# Mutations in a nanobody directed at fungal non-histone chromosomal protein 6

## The starting design

The starting design is a nanobody (VHH) of 125 residues, and modelling does not place it reliably anywhere on its target, fungal non-histone chromosomal protein 6. All structures and binding effects described here come from computation rather than experiment.

Target sequence: MPKEESAPRARRTRAPTKGRKKDPNAPKRPMTAYMYYANEKREPTKTEFPDLGFGDVHKKIGERWKALSADDKKPYEEKAAADKKRYEDAKAAYKAEA

Starting nanobody: EVQLVESGGGLVEAGGSLRLSCVASGLDFDEYSMAWFRQVPGQEREFVSHIDVEDGSTYYADSVKGRFTISRDNAKNAMYLQMNELKPDDTAVYYCAATELYNIIPILKSFYLFWGQGTQVTVSS

The predicted pose of the binder on its target:
Amino acid sequence: MPKEESAPRARRTRAPTKGRKKDPNAPKRPMTAYMYYANEKREPTKTEFPDLGFGDVHKKIGERWKALSADDKKPYEEKAAADKKRYEDAKAAYKAEA
Amino acid sequence: EVQLVESGGGLVEAGGSLRLSCVASGLDFDEYSMAWFRQVPGQEREFVSHIDVEDGSTYYADSVKGRFTISRDNAKNAMYLQMNELKPDDTAVYYCAATELYNIIPILKSFYLFWGQGTQVTVSS
Repeated sequence: MPKEESAPRARRTRAPTKGRKKDPNAPKRPMTAYMYYANEKREPTKTEFPDLGFGDVHKKIGERWKALSADDKKPYEEKAAADKKRYEDAKAAYKAEA
Repeated sequence: EVQLVESGGGLVEAGGSLRLSCVASGLDFDEYSMAWFRQVPGQEREFVSHIDVEDGSTYYADSVKGRFTISRDNAKNAMYLQMNELKPDDTAVYYCAATELYNIIPILKSFYLFWGQGTQVTVSS
């Protein structure tokens, strides 16, 4: 087995980034609790307020999220935690393939 | 260790233009959606503009739509705000901010994880 670096170097300074092509095999970004909430509420909010423009719909959803109790946020936080685990497992598999 | 550093603010006459820059270190720009907020003393930070990390779509507050343009350059880890037709009401400290949210427009400041220190824009009449 090849010898691994036993200690990480001090932090690597950021490399200059040029627009990188997205690796289609890289894991998809994790969704947060708010993202699950917003995705679920987008169409009902449009239906409830059909005259609101796109940005005002998003503002309404954000304000309602802020007003939710901890109990009401819990299902979305559970979905986010599961997706974070999905992402962590996928990221570990992706790095091991390299 | 994440830092966002704004620059390009200053004093300009009404009707003039400024271009703000936000340069990031300690994060990859292609992993974050970016936004500009502004603040007048005694008021809460107000959303100005957003650019999405996933599809690059842009969104503007009504008060600046048509006058301001947000853009990003991932190769330079930089985001910009071109401000044209400036008005005295645009006078504020301008902040850049970063969020992990994507494919949505997070208008509230509480959705942003990282913030710059701000750059002053003053528009005189």

Residues are numbered sequentially along each chain, without an antibody numbering scheme. Every mutation is in the nanobody, and each mutant is compared with the parent sequence, the best design up to that point.

## The hydrophobic stretch of CDR3 and Y59 of CDR2

The first mutant combines I104->R and I105->L in CDR3, where neither isoleucine has assignable contacts. In this variant, the predicted interaction with the target is weakened. The nanobody still lacks a defined position, so no contact explains the result, and the starting design remains the parent.

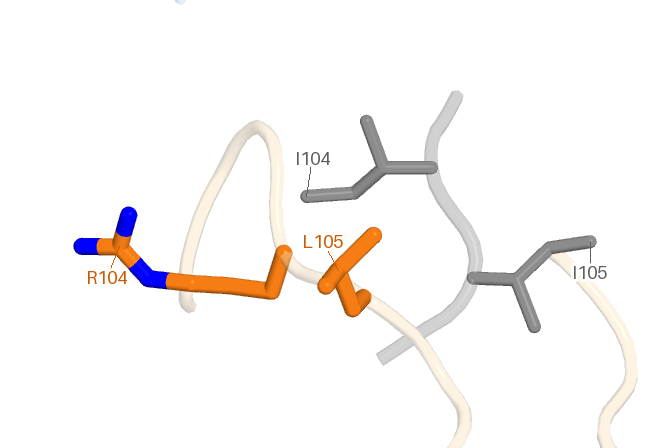
I104->R and I105->L, with the old binder overlaid on the new pose, old side chains in gray and new in orange; target residues, blue in other close-ups, are too distant to draw. In every panel, a dashed line is a polar contact in that particular model; the text counts only contacts that most of the models share.

The next mutant carries I105->L alone, again with no known contacts for the isoleucine. This variant gains a great deal of predicted affinity and becomes the parent sequence. A defined complex emerges, with L105 resting against target F54 and H58. Leucine branches farther from the backbone than isoleucine, which may fit it better to these rings. The comparison also implicates R104 in the first mutant's decline.

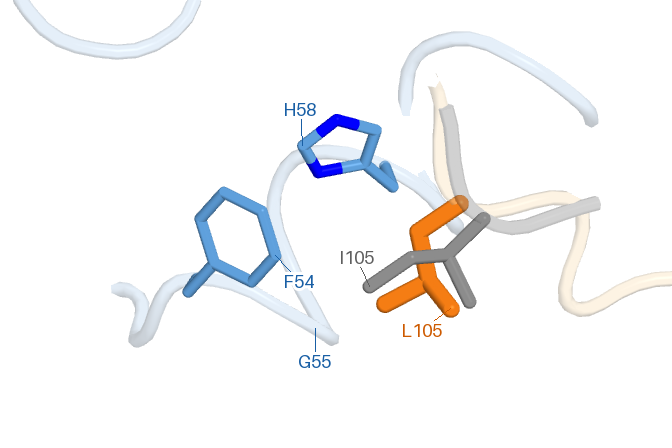
I105->L beside target F54, G55 and H58.

L101->R replaces a CDR3 leucine that lies against target T32, Y34 and M35. The computed outcome for engagement of the target is a large loss. The complex no longer has a reliable geometry, probably because a long, charged side chain suits this mostly nonpolar patch poorly.

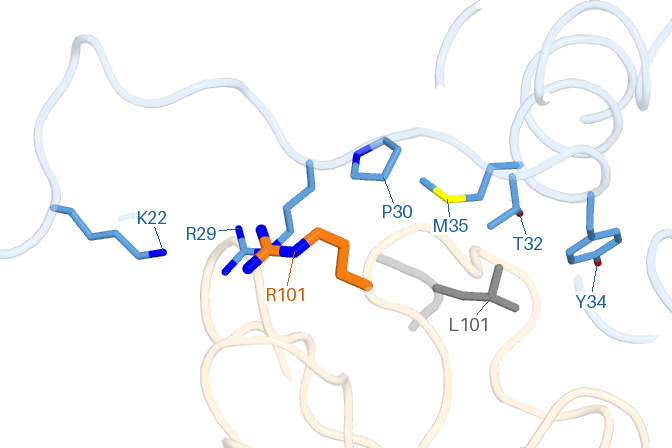
L101->R, overlaid on the parent's pose, with target K22, R29, P30, T32, Y34 and M35.

L105->P alters the leucine that meets target F54 and H58. When it is introduced into the parent sequence, predicted binding declines. The nanobody shifts, P105 keeps only the F54 contact, and the nanobody's I104 takes up H58. Proline's compact ring seems to replace leucine only in part, and it also constrains the loop backbone.

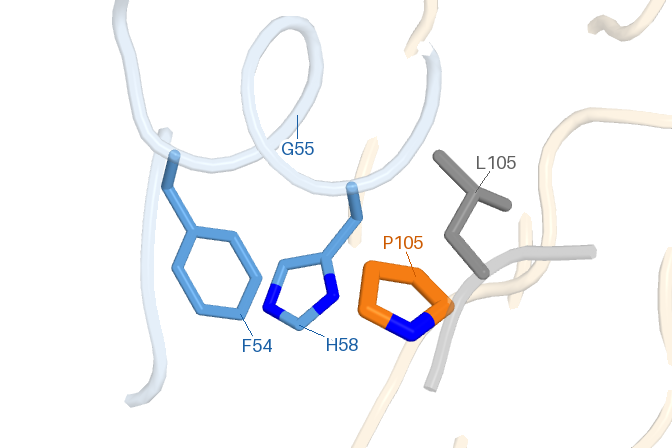
L105->P with target F54, G55 and H58.

Y59->N changes a CDR2 tyrosine that contacts target F54 and G55 and hydrogen-bonds to the G55 backbone. In this variant, the modelled interaction is greatly weakened, and the binding position becomes uncertain. Asparagine can form hydrogen bonds, but it probably lacks the reach and flat surface that let tyrosine do both jobs.

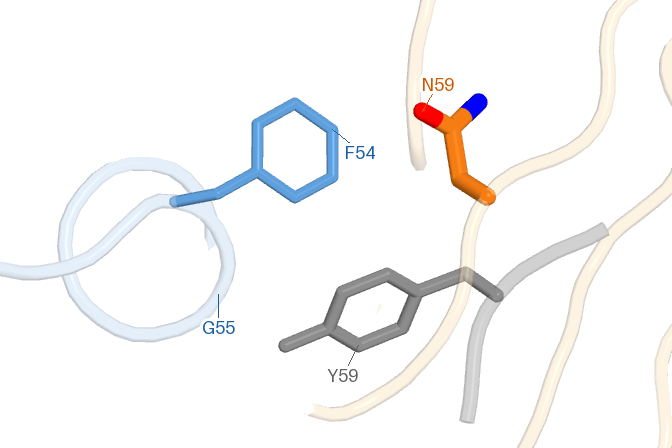
Y59->N with target F54 and G55.

L105->N puts an amide in place of the leucine against target F54 and H58. The variant loses much of its predicted affinity, and no dependable complex forms. Asparagine resembles leucine in outline but is polar, which suggests that shape alone is not enough here.

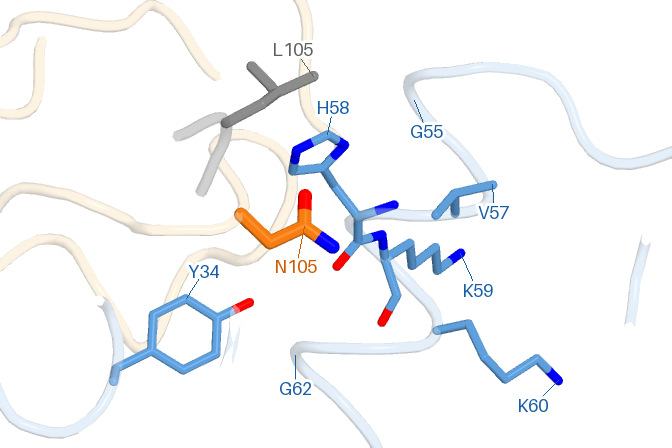
L105->N, overlaid on the parent's pose, with target Y34, G55, V57, H58, K59, K60 and G62.

L101->I and L108->F are made together in CDR3. L101 contacts target T32, Y34 and M35, while L108 lies along target K59, G62, E63 and K66. The predicted outcome for engagement is a large loss, leaving the nanobody's placement unresolved. Both new residues are hydrophobic, so a mismatch of shape is plausible, but it cannot be assigned to either one.

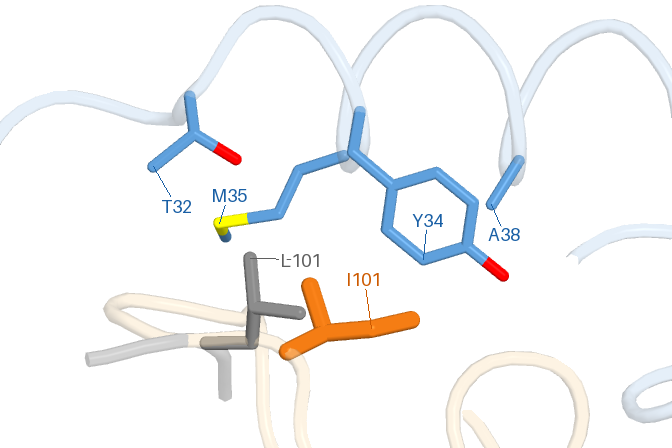
L101->I with target T32, Y34, M35 and A38.

L105->A shortens the side chain facing target F54 and H58 to a methyl group. With this mutation in the parent sequence, computed binding declines sharply, and the model finds no settled position. Alanine is presumably too short to cover the rings. Together with isoleucine, proline and asparagine, it points to a need for leucine's particular length, branching and nonpolar character.

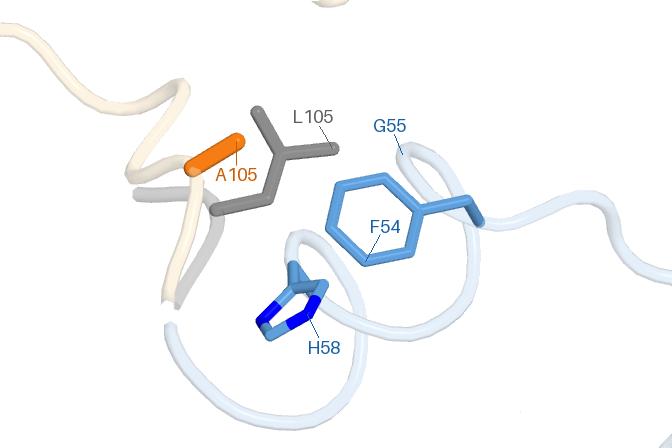
L105->A with target F54, G55 and H58.

F111->L changes a CDR3 phenylalanine that touches target Y34, G62 and W65. In this variant, the predicted interaction is greatly strengthened, and the mutant becomes the parent sequence. The nanobody repositions, with L111 retaining only the Y34 contact. The contacts alone do not explain the gain, although a smaller side chain may let the rest of the loop seat better.

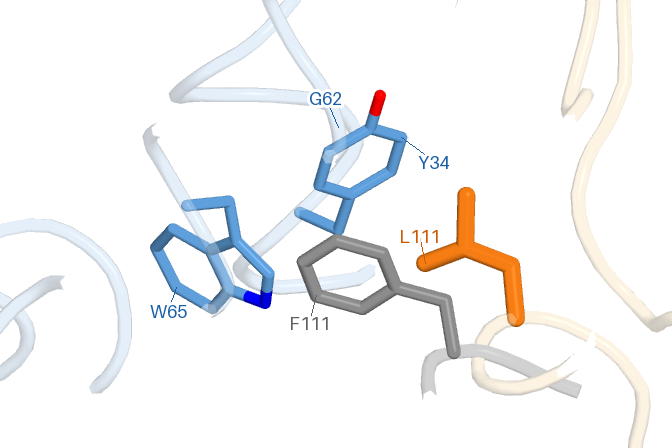
F111->L with target Y34, G62 and W65.

L101->F places an aromatic ring where leucine meets target T32, Y34 and M35. The variant loses affinity heavily in the prediction and cannot be positioned with confidence. Since phenylalanine is nonpolar, this result and the arginine mutant together suggest that the site has little room for a larger side chain.

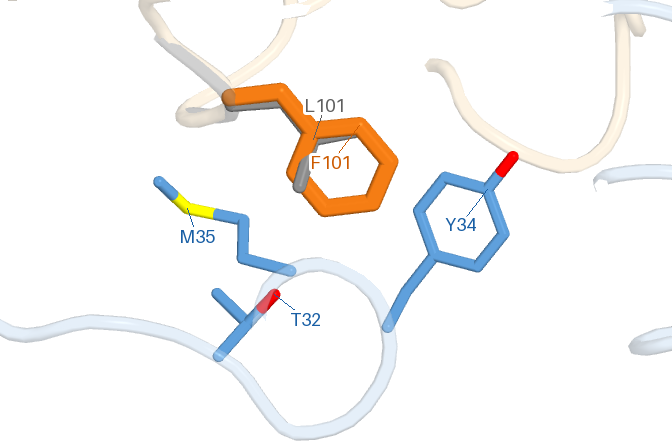
L101->F, overlaid on the parent's pose, with target T32, Y34 and M35.

## CDR2 and CDR3 around the interface margin

D52->N removes the charge from a CDR2 residue that has no persistent contact with the target. The modelled outcome for engagement is a loss. N52 makes no lasting contact either, but the nanobody moves, bringing its E100 against target T32 and its L108 against target K59. These contacts do not account for the decline. The aspartate may support the loop's shape or offer general attraction to a target rich in lysine and arginine.

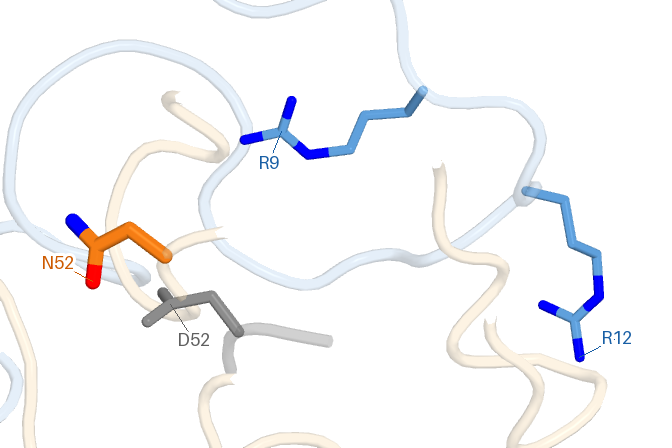
D52->N with target R9 and R12.

G56->D in CDR2 is paired with E100->Q in CDR3. G56 only grazes target A15 and T17, and E100 is similarly marginal at target T32. When both mutations enter the parent sequence, predicted binding holds about steady, and the parent is retained. D56 finds no regular partner, and Q100 brushes target M35. As the pose adjusts, the nanobody's E31 loses its salt bridge to target R29 while its E54 gains contact with that arginine, so these changes may offset each other.

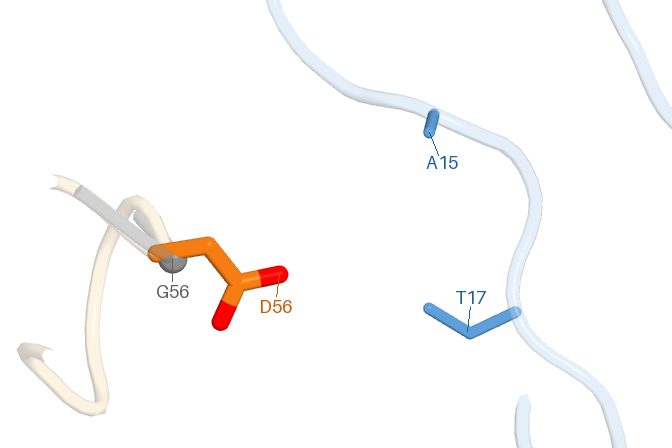
G56->D with target A15 and T17.

S57->R in CDR2 is combined with I107->G in CDR3. S57 sits against target R12, and I107 against target K59. In this variant, the computed interaction is severely weakened, and the complex loses its definition. R57 could be repelled by the target's arginines, while G107 removes a hydrophobic side chain and loosens the backbone. This mutant cannot separate the two effects.

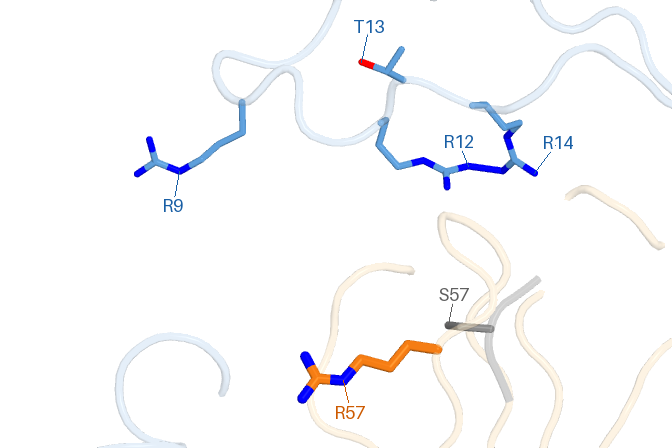
S57->R with target R9, R12, T13 and R14.

G56->K puts a positive charge at the glycine that skims target A15 and T17. The variant roughly keeps its predicted affinity and is not carried forward. K56 makes no consistent contact, and a shift in pose takes the nanobody's V53 off target R29. With both lysine and, in the earlier double mutant, aspartate tolerated, position 56 appears to lie outside the working interface.

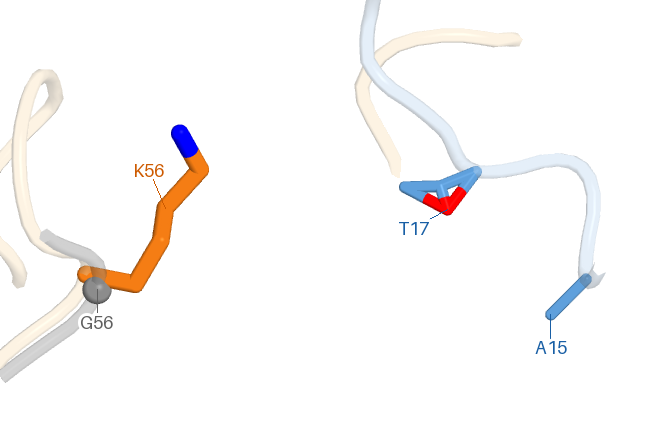
G56->K with target A15 and T17.

N103->Y enlarges a CDR3 residue that makes only glancing contact with target R42. The predicted outcome for engagement is a loss. Y103 has no stable partner on the target, although the nanobody's E54 gains contact with target R29. The contacts give no clear cause; a bulky ring without a partner may simply disturb the loop.

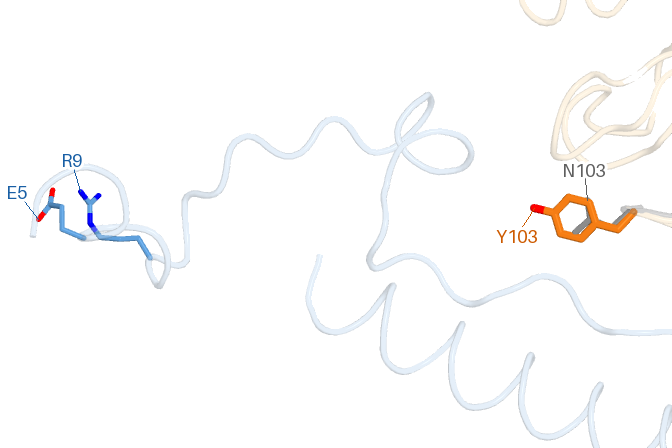
N103->Y with target E5 and R9.

## Contacts with the target's helices and the R29 loop

L101->V and S110->D are made together in CDR3. L101 lies against target T32, Y34 and M35, and S110 just reaches target K66. When the pair is introduced, predicted binding improves, and this mutant becomes the parent sequence.

V101 keeps the Y34 and M35 contacts, and D110 both rests against K66 and forms a salt bridge with it. Elsewhere in the nanobody, L108 gains contact with K66, I104 leaves target Y34, and K109 comes close to the like charge of K66. The salt bridge is an attractive explanation, and valine is consistent with limited room at position 101, but neither mutation is tested alone.

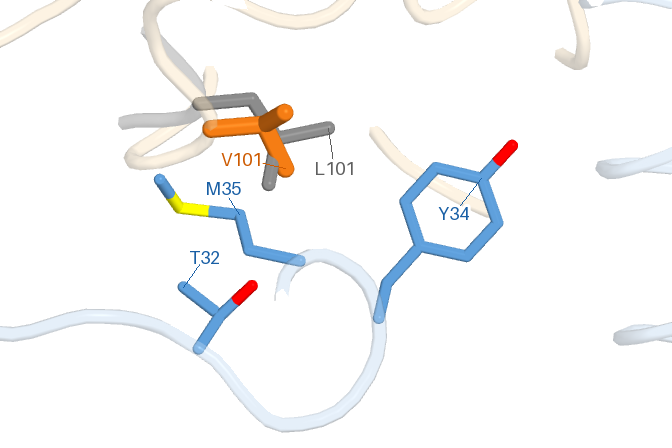
L101->V with target T32, Y34 and M35.

L108->M replaces the leucine that runs along target G62, E63 and K66. In this variant, the modelled interaction is essentially preserved, and the parent keeps leucine. The pose shifts, and M108 touches G62 and E63 but not K66. A flexible nonpolar chain of similar size apparently covers this helical surface about as well.

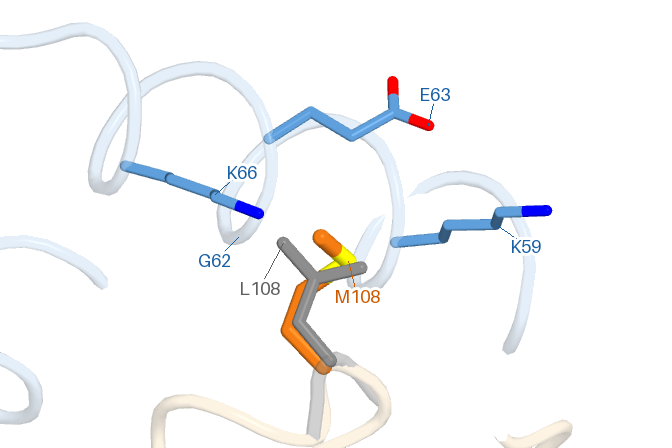
L108->M with target K59, G62, E63 and K66.

E31->D shortens the CDR1 glutamate that forms a salt bridge with target R29. The variant keeps approximately the same predicted affinity and does not replace the parent. D31 only skirts R29, so this particular bridge seems dispensable, perhaps because several other nanobody residues also engage the arginine.

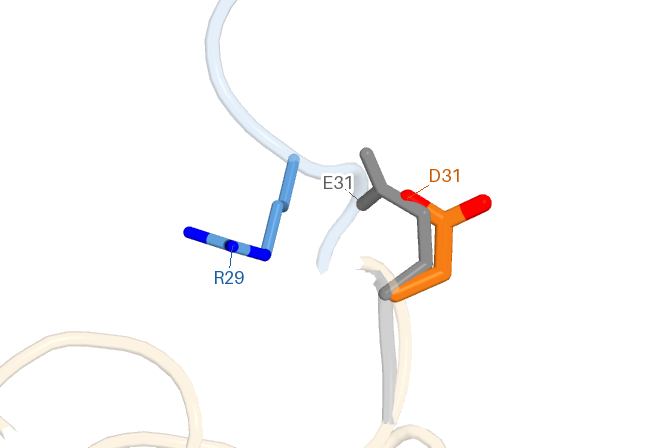
E31->D with target R29, the old binder overlaid on the new pose.

I107->G, now made alone, removes the side chain that lies across target H58 and K59. The computed outcome for engagement is a large loss. G107 has no sustained contact, and the nanobody moves: its Y59 leaves target G55, its V101 leaves target Y34, and its I104 exchanges target A38 for Y34. I107 therefore seems to brace the loop as well as contact the helix. Its removal could account for the earlier decline with S57->R, although the parent differs and R57 remains untested alone.

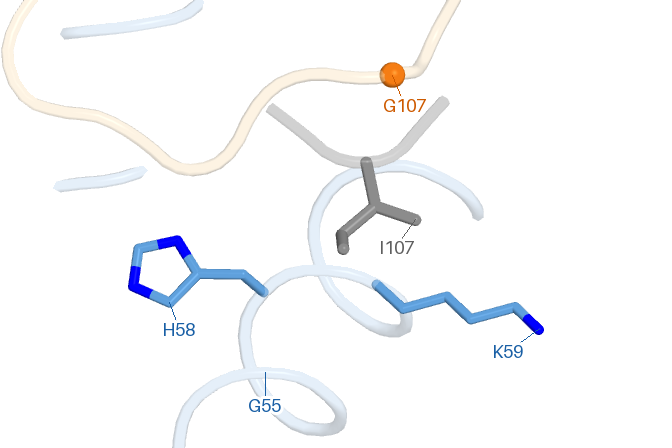
I107->G with target G55, H58 and K59.

## The complex as a whole

The best design carries I105->L, F111->L, L101->V and S110->D. Its predicted binding is far better than that of the starting design, and its interface is modelled with confidence.

Final nanobody: EVQLVESGGGLVEAGGSLRLSCVASGLDFDEYSMAWFRQVPGQEREFVSHIDVEDGSTYYADSVKGRFTISRDNAKNAMYLQMNELKPDDTAVYYCAATEVYNILPILKDLYLFWGQGTQVTVSS

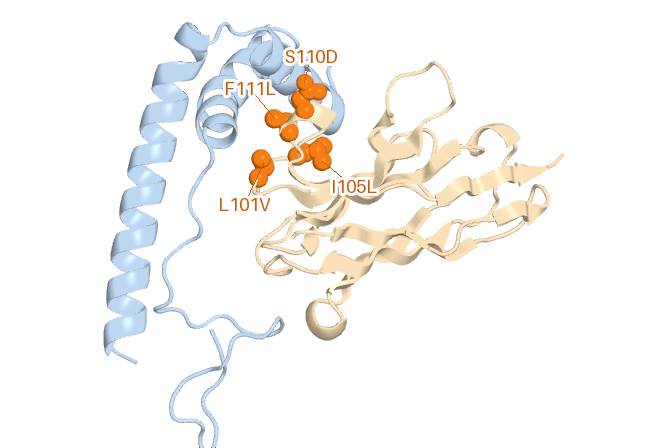
The final complex, with the target in pale blue, the nanobody in pale orange and side chains that differ from the start as orange spheres.

## What the target wants from a binder

The predictions favor a CDR3 that lays well-fitted aliphatic side chains across the target's helices. Leucine at 105 covers target F54 and H58, and isoleucine at 107 spans H58 and K59. Position 101 takes leucine, or valine alongside D110, against target Y34 and M35, while I104 meets target M35 and A38. Leucine is preferred to phenylalanine at 111, beside target Y34, and either leucine or methionine serves at 108. In CDR2, the ring of Y59 is favored against target F54 and G55.

Polar and acidic groups flank this core in the model. The nanobody's D110 pairs with target K66. Target R29 forms salt bridges with the nanobody's E31 and E54, hydrogen-bonds with its D30 and Y102, and contacts its V53. Of these, only E31 is mutated, and it tolerates shortening. Position 56 also appears permissive.

The predictions argue against arginine or phenylalanine at 101, arginine at 104, any of the tested alternatives to leucine at 105, glycine at 107, tyrosine at 103, and asparagine at 52 or 59. Overall, they favor side chains that match the available space over those that merely touch more of the target.